Researcher: The target is a pectinesterase inhibitor domain-containing protein from melon, Cucumis melo, possibly just one domain of it. The site is a largely helical surface, and the binder is a 93-residue minibinder.

Target sequence: TTDLKGLAIYTLNLAHTNARKSLTLANSLAKSTTNPQLKQCYSSCAESYDEAVGDTENAQKDLALGDFNAVNIVTSGAMTEIDDCHDKFT

Starting binder: DDDDDDEAEPIEKLLVETENMIAIFSLIALLKKIKKKAKNNPEKLKEVIQFLNEFIKNIPDDPKEQSKFIKKFLKEIIEIADDDDDDDDDDDD

The two are predicted to dock like this:
């Protein structure tokens, strides 16, 4: 039986896993790309995902304290940075 | 139709992961919205939690499929929430 807190714990775990995978991918792309503008885009995305990893970890701590509001503030900020990364390539 | 530029595949892979991340964060935002609305309707909260538990059990591992699955659910649950949200605004600050 999972309540809202348990659902949020699971979902933040997904976010953390995805952010780490994306950070690894963005770093790899930045390393292998020779085009300066594209390299800067990948590097900027890597920075965004590095922050998302940290933000997700902070959100997990906030959730453990029952502070859903703080969780949403932190993840909303991370989502904005990740959306900016997405826009660079679309 | 040549051997596709394999370089484009890494960008698409990153975009798929990014879209999945946005979907996951949107799901977190939905949980807060559900919590806020449920203070006046605990029976609805129970129904939605039941749906979410079943939904989570079925989330695919593949990031592309996971993103699609989450986005479809968010669209469906938001439509249900709108049906209930007769502009009875809880403008809580």

Modeller: The binder's first helix runs along that surface, with its second helix near the target's N-terminus. All structures and outcomes here are computed, so any verdict on binding is a prediction, not a measurement. Each candidate is compared with the incumbent, the best design so far.

Researcher: What happens with p.Leu27Ile + p.Ala29Arg + p.Ile49His + p.Gln66Arg in the binder?

Modeller: The modelled interface deteriorates. In the first helix, Ile27 still meets target Thr11, and Arg29 gains hydrogen bonds to target Asn72. However, His49 trades target Leu4 for Asp3, and Arg66 brings positive charge near target Lys21. Lost hydrophobic contact and repulsion may outweigh the new bonds.

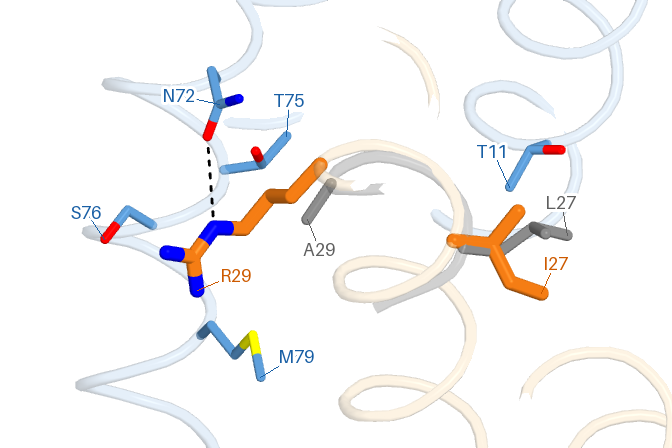
Changes p.Ala29Arg + p.Leu27Ile near target Thr11, Asn72 and Met79, with old side chains gray, new ones orange and target residues blue. Only one of the repeated predictions is pictured each time, with dashes for its possible hydrogen bonds; a bond that most other predictions lack is treated as absent in the text.

Researcher: And p.Leu14Arg + p.Leu15Met?

Modeller: The modelled interface deteriorates sharply, and the binder can no longer be placed reliably. Its Leu14 normally lies against target Leu25, Leu29 and Tyr42, and its Leu15 against target His86, Phe89 and Thr90. Burying a charge in that hydrophobic patch is a plausible cause, though the two changes cannot be separated.

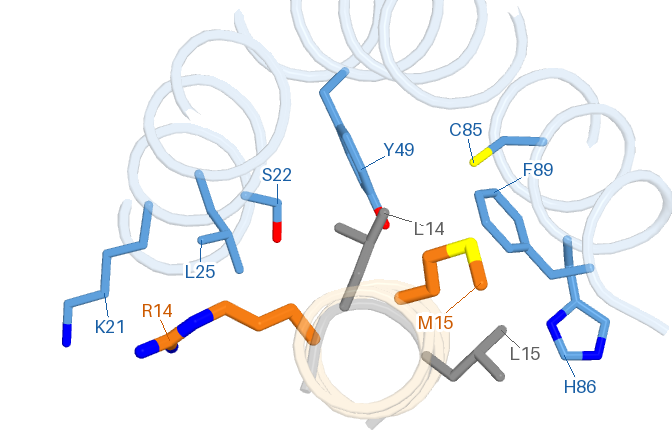
Changes p.Leu14Arg + p.Leu15Met near target Leu25, His86 and Phe89.

Researcher: How does p.Ile22Val + p.Ile49Lys fare?

Modeller: It makes the modelled interface deteriorate. Binder Ile22 rests on target Met79, which the shorter valine only grazes. In the second helix, Lys49 leaves target Leu4 for Thr1. Both changes give up hydrophobic contact, and either could be responsible.

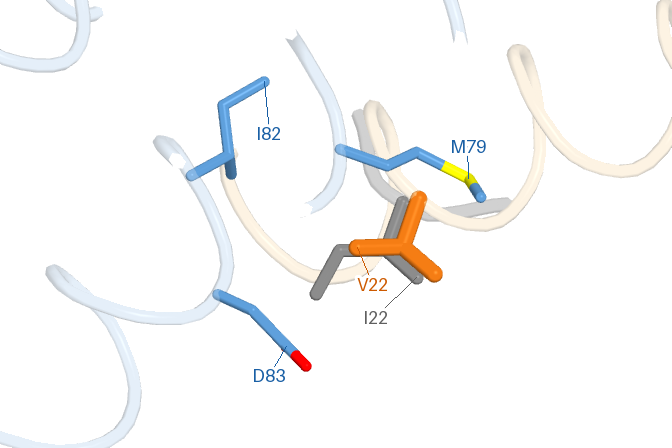
Change p.Ile22Val beside target Met79, Ile82 and Asp83.

Researcher: What about p.Leu14Met + p.Leu15Ile + p.Met21Tyr + p.Gln66Asn?

Modeller: The deterioration of the modelled interface is severe, with no dependable binding arrangement to inspect. Binder Met21 ordinarily fits against target Ala15, Asn18 and Ala19, where a rigid ring might be too bulky. Both hydrophobic leucines change too, so the cause stays open.

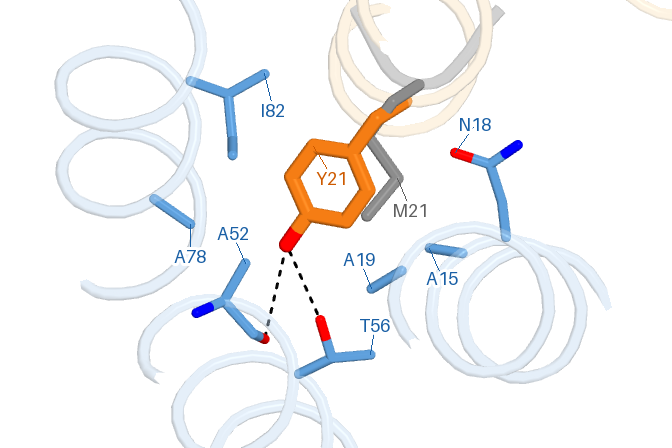
Change p.Met21Tyr among target Ala15, Asn18 and Ala19.

Researcher: What does p.Lys13Val do alone?

Modeller: The modelled interface deteriorates. Valine touches target Leu25 as lysine does, while binder Glu19 loses some contact with target His86. These small differences explain little. Valine's weaker preference for helices may contribute.

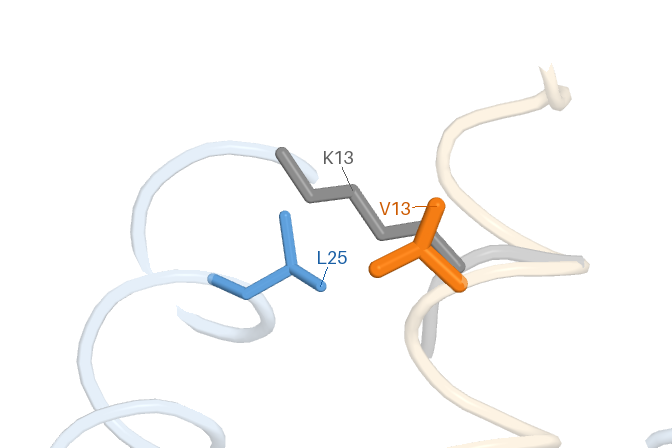
Change p.Lys13Val next to target Leu25.

Researcher: Take p.Leu14Tyr + p.Phe25Thr + p.Leu31Met + p.Lys35Glu.

Modeller: Here the modelled interface deteriorates greatly, and the binder shifts position. Its Phe25 spans target Ala15, Thr75, Ala78 and Met79, whereas the small threonine keeps only Thr75 of these and hydrogen bonds to target Thr11 and the Leu12 backbone. Binder Tyr14 retains only target Leu25, and the new Met31 and Glu35 scarcely reach target Leu4. Packing thins all along the helix, and polar bonds apparently cannot compensate.

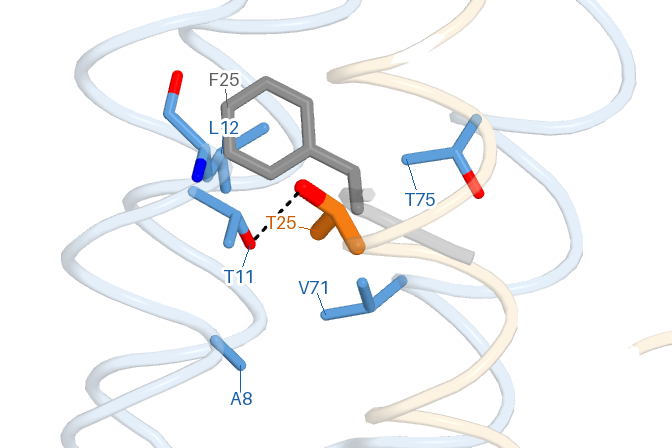
Change p.Phe25Thr near target Thr11, Leu12 and Thr75, with the old binder laid onto the new pose.

Researcher: What comes of p.Thr18Tyr?

Modeller: The modelled interface improves, and this becomes the incumbent. Binder Thr18, in the first helix, hydrogen bonds to target Tyr49 and touches Ile82 and His86. Tyrosine gives up that bond but keeps both neighbours, and its hydroxyl reaches target Asp83. A broad ring with a polar tip seems to suit this mixed surface, even though binder Glu19 loses its hydrogen bond to target His86.

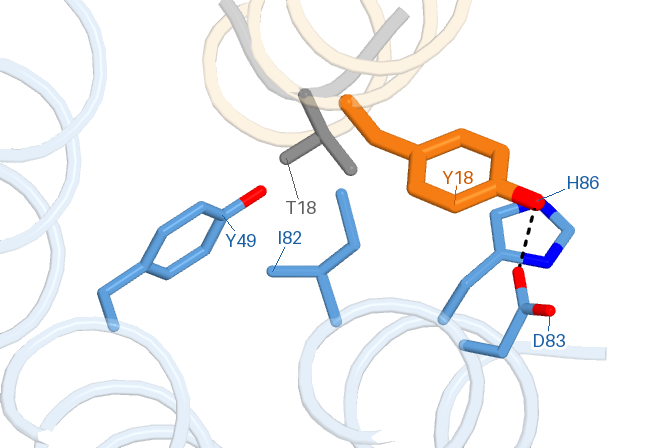
Change p.Thr18Tyr among target Tyr49, Ile82, Asp83 and His86.

Researcher: From there, p.Glu7Ile + p.Glu17Pro + p.Tyr18His + p.Gln66Arg?

Modeller: That combination deteriorates the modelled interface. Binder His18 still hydrogen bonds to target Asp83 but lies less fully against it. Ile7 swaps target Leu38 for Phe89, and Arg66 preserves the glutamine's contacts. Proline at binder position 17 removes a backbone hydrogen-bond donor within the main helix, a likely but unproven liability.

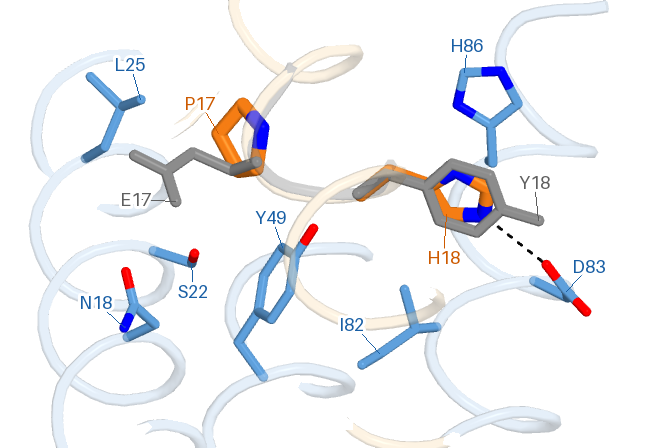
Changes p.Tyr18His + p.Glu17Pro near target Ser22, Asp83 and His86.

Researcher: How about p.Glu17Gln + p.Ile34Ala?

Modeller: The modelled interface is essentially unchanged, so the incumbent stays. Binder Glu17 only skims the target in the incumbent, while glutamine hydrogen bonds to target Ser22 and the Asn18 backbone. Meanwhile, Ala34 largely gives up the isoleucine's contact with target Leu4. A gain and a loss may be cancelling.

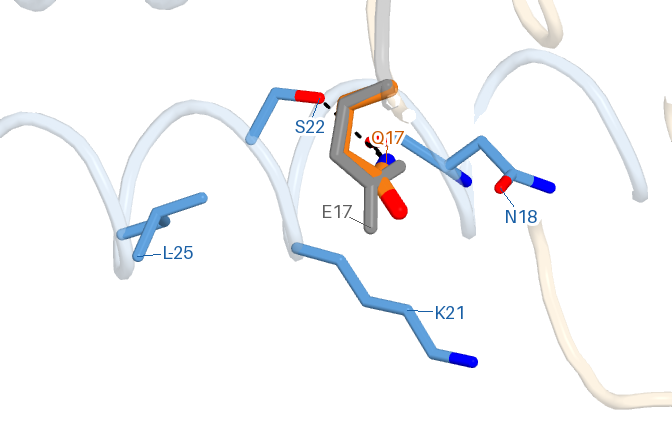
Change p.Glu17Gln near target Asn18, Lys21 and Ser22.

Researcher: And p.Lys32Pro?

Modeller: With proline there, the modelled interface deteriorates. It touches target Phe68 and Asn72 but cannot make the lysine's hydrogen bond to target Asn69. Binder Leu31 also loses target Leu4, and binder Asn20 and Ile24 lose target Asn18, which suggests a disturbance along the helix.

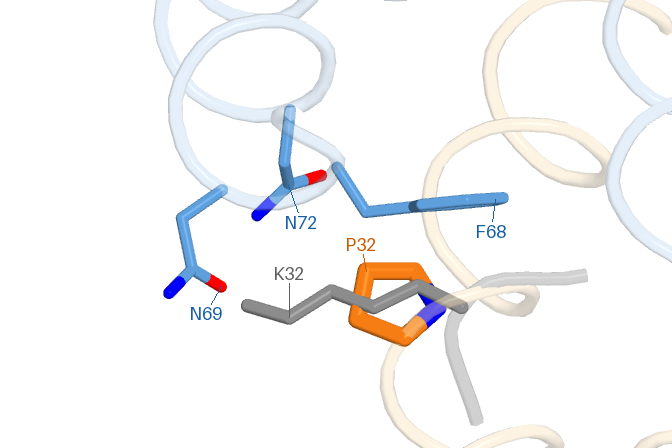
Change p.Lys32Pro beside target Phe68, Asn69 and Asn72.

Researcher: What is the result of p.Met21Glu?

Modeller: The modelled interface deteriorates, although glutamate meets the same target residues as methionine: Ala15, Asn18, Ala19 and Ile82. Binder Asn20 also loses its hydrogen bond to target Asn18. The likely cost is stripping water from a carboxylate in a mostly nonpolar spot. Touching the same neighbours need not mean suiting them.

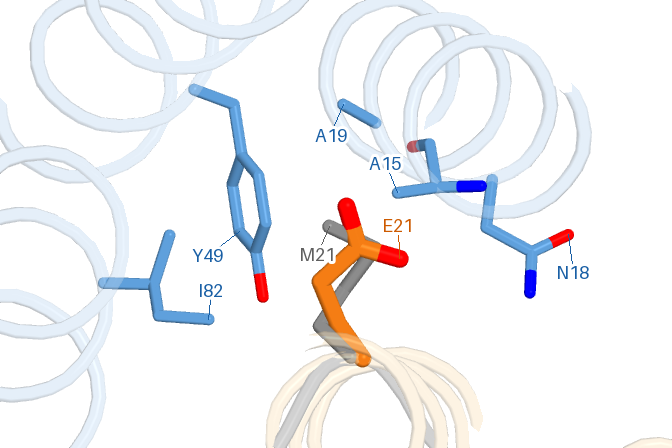
Change p.Met21Glu among target Ala15, Asn18, Ala19 and Ile82.

Researcher: Consider p.Ile28Met.

Modeller: The modelled interface holds level, and the change is not kept. Methionine retains the isoleucine's contacts with target Thr11 and Leu12 and adds Ala8, while binder Lys32 loses its hydrogen bond to target Asn69. This spot appears to tolerate another hydrophobic shape.

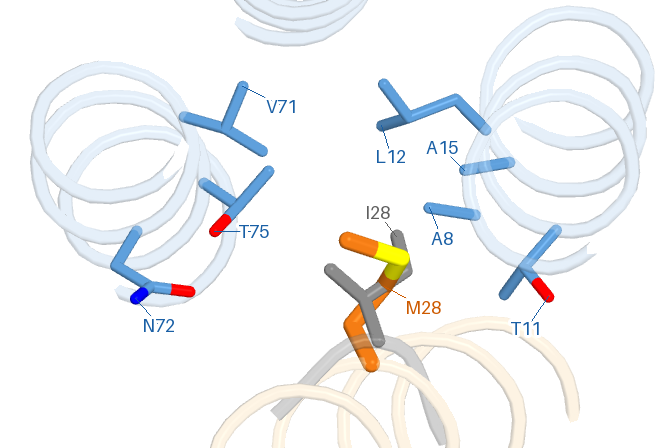
Change p.Ile28Met near target Ala8, Thr11 and Leu12.

Researcher: What about p.Glu7Asp + p.Ile28Leu?

Modeller: There is no appreciable difference in the modelled interface, and the incumbent remains. Binder Leu28 keeps target Thr11, drops Leu12 and reaches Ala8, Val71 and Thr75. The shorter Asp7 loses the glutamate's contact with target Leu38, possibly offsetting that wider coverage.

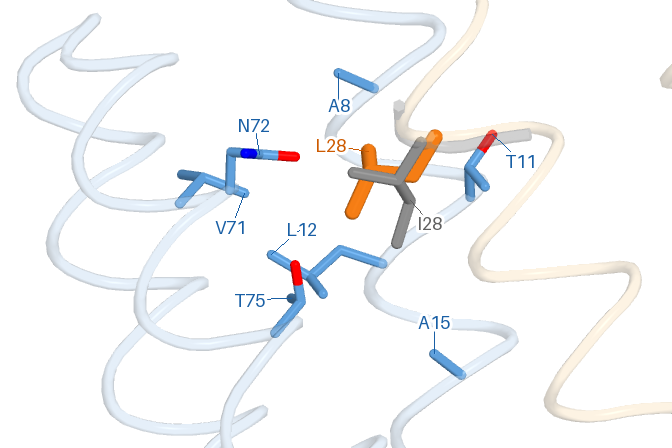
Change p.Ile28Leu near target Ala8, Thr11, Val71 and Thr75.

Researcher: And p.Glu17Gln + p.Ile28Leu?

Modeller: The modelled interface improves, and both changes join Tyr18 in the incumbent. Binder Gln17 again hydrogen bonds to target Ser22 and the Asn18 backbone, its amide offering a donor that glutamate lacks. Binder Leu28 adds target Ala8 and Thr75 to Thr11 and Leu12. Their earlier partners may have masked a benefit, or the two may help only together. Neither appears alone to settle it.

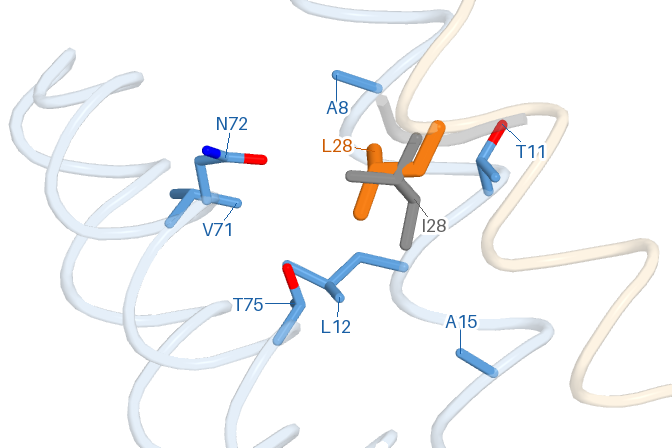
Change p.Ile28Leu among target Ala8, Thr11, Leu12 and Thr75.

Researcher: What follows from p.Ile11Met + p.Gln17Ser + p.Leu28Pro + p.Asp92His?

Modeller: A large deterioration of the modelled interface. Binder Pro28 abandons the leucine's contacts, only brushing target Val71 and Asn72, and may bend the helix. Ser17 keeps just the bond to target Ser22, and Met11 holds target Phe89 but loses Tyr42. His92, in the tail, makes no lasting contact. Proline is the leading suspect among several.

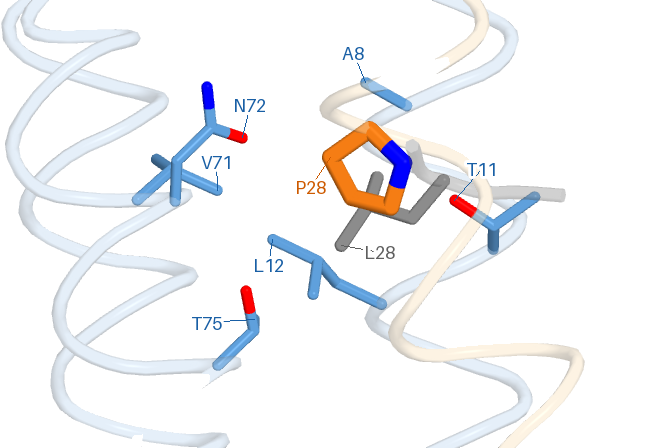
Change p.Leu28Pro near target Thr11, Leu12, Val71 and Asn72.

Researcher: How does p.Lys32Arg + p.Pro63Lys compare?

Modeller: The modelled interface deteriorates steeply. Binder Arg32 keeps target Asn72 and adds a hydrogen bond to Asn69, which looks harmless. In the third helix, however, Pro63 hardly meets the target, whereas Lys63 presses against target Lys21. Repulsion between the lysines is a reasonable inference, though that change is not isolated.

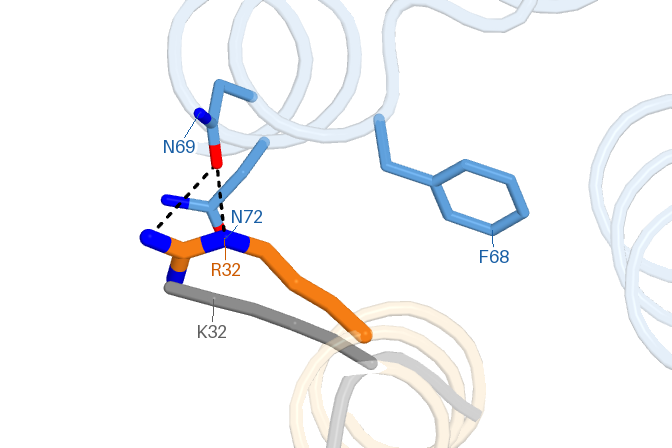
Change p.Lys32Arg beside target Phe68, Asn69 and Asn72.

Researcher: What does p.Leu14Phe do?

Modeller: It leaves the modelled interface about where it is, so leucine stays. In the incumbent, binder Leu14 contacts target Leu25, Tyr42, Cys45 and Phe89. The ring extends further, to target Ala26, Leu29, Tyr49 and Cys85, while binder Ile11 loses target Tyr42. The patch seems to accept extra hydrophobic bulk without rewarding it.

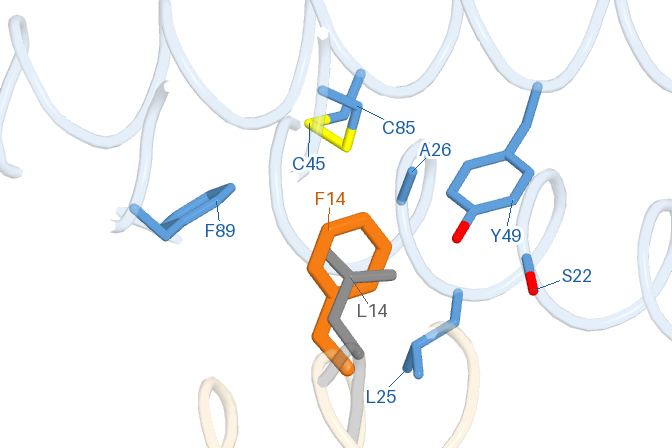
Change p.Leu14Phe among target Leu25, Cys45, Tyr49 and Phe89.

Researcher: Take p.Asp1Asn + p.Asn20Leu + p.Ile22Arg + p.Leu52Gly.

Modeller: The modelled interface improves, and all four carry forward. Binder Arg22 keeps the isoleucine's contact with target Met79 and adds a salt bridge to Asp83, a natural fit for a long chain with a positive tip. Leu20 replaces a hydrogen bond to target Asn18 with packing. Gly52 nearly loses target Leu7, and Asn1 stays clear of the target. The salt bridge is an appealing explanation, but no single change can take the credit.

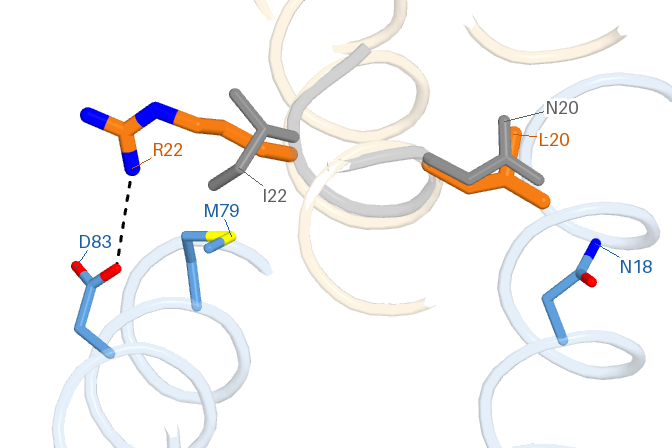
Changes p.Ile22Arg + p.Asn20Leu near target Asn18, Met79 and Asp83.

Researcher: And p.Asn53Leu?

Modeller: The modelled interface deteriorates. Binder Asn53, in the second helix, lightly touches target Thr1 and Thr2, while leucine finds no stable partner. Binder Ile34 also loses target Leu4, and binder Phe73 loses target Leu7. The change may unsettle the fit around the target's N-terminus.

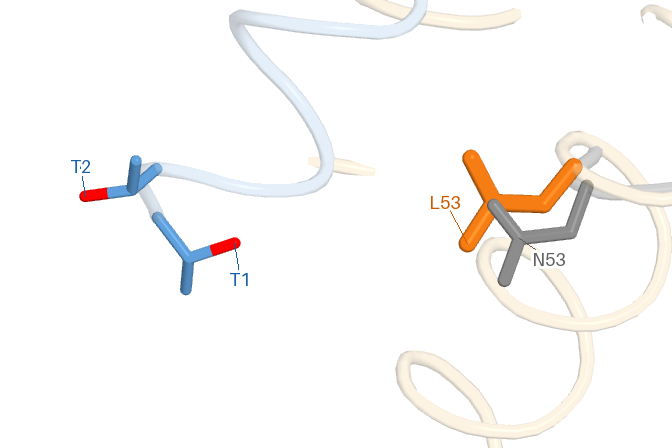
Change p.Asn53Leu near target Thr1 and Thr2.

Researcher: Which design is best overall?

Modeller: The one carrying p.Asp1Asn + p.Glu17Gln + p.Thr18Tyr + p.Asn20Leu + p.Ile22Arg + p.Ile28Leu + p.Leu52Gly. Its modelled interface is confidently placed and greatly improved over the start.

Its sequence is: NDDDDDEAEPIEKLLVQYELMRAIFSLLALLKKIKKKAKNNPEKLKEVIQFGNEFIKNIPDDPKEQSKFIKKFLKEIIEIADDDDDDDDDDDD

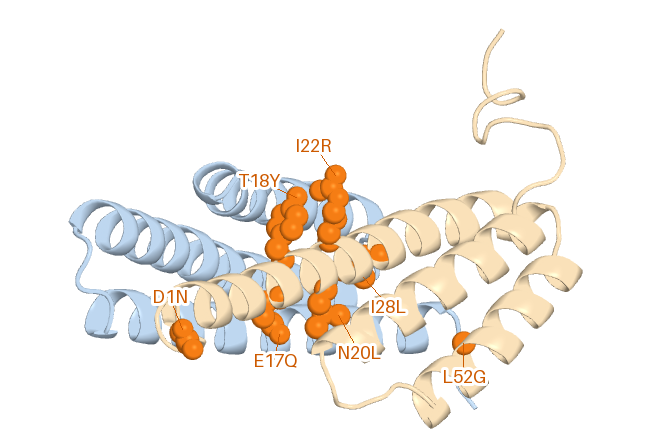
The whole final complex, with the target pale blue, the binder pale orange and side chains that differ from the start as orange spheres.

Researcher: So what does this target want from a binder?

Modeller: The predictions favor an unbroken helix with a long hydrophobic face. Binder Ile11 and Leu14 cover the patch around target Tyr42 and Phe89, with phenylalanine tolerated at 14. Binder Met21 and Phe25 supply nonpolar bulk around target Ala15, and binder position 28 takes leucine, isoleucine or methionine against target Thr11. Binder Leu31, Ile34 and Ile56 cover the region of target Leu4 and Leu7.

Beside that face, they favor polar tips with partners. Binder Tyr18, reaching target Asp83, has the clearest support because it helps alone. Binder Gln17, bonding to target Asn18 and Ser22, and binder Arg22, pairing with target Asp83, are supported only in combination.

They disfavor proline within the interface stretch of the helix, a carboxylate at binder position 21, and replacing binder Lys13 with valine or Asn53 with leucine. Less certainly, since other changes come along, they argue against charge at binder position 14, a small side chain at 25, and positive charge near target Lys21.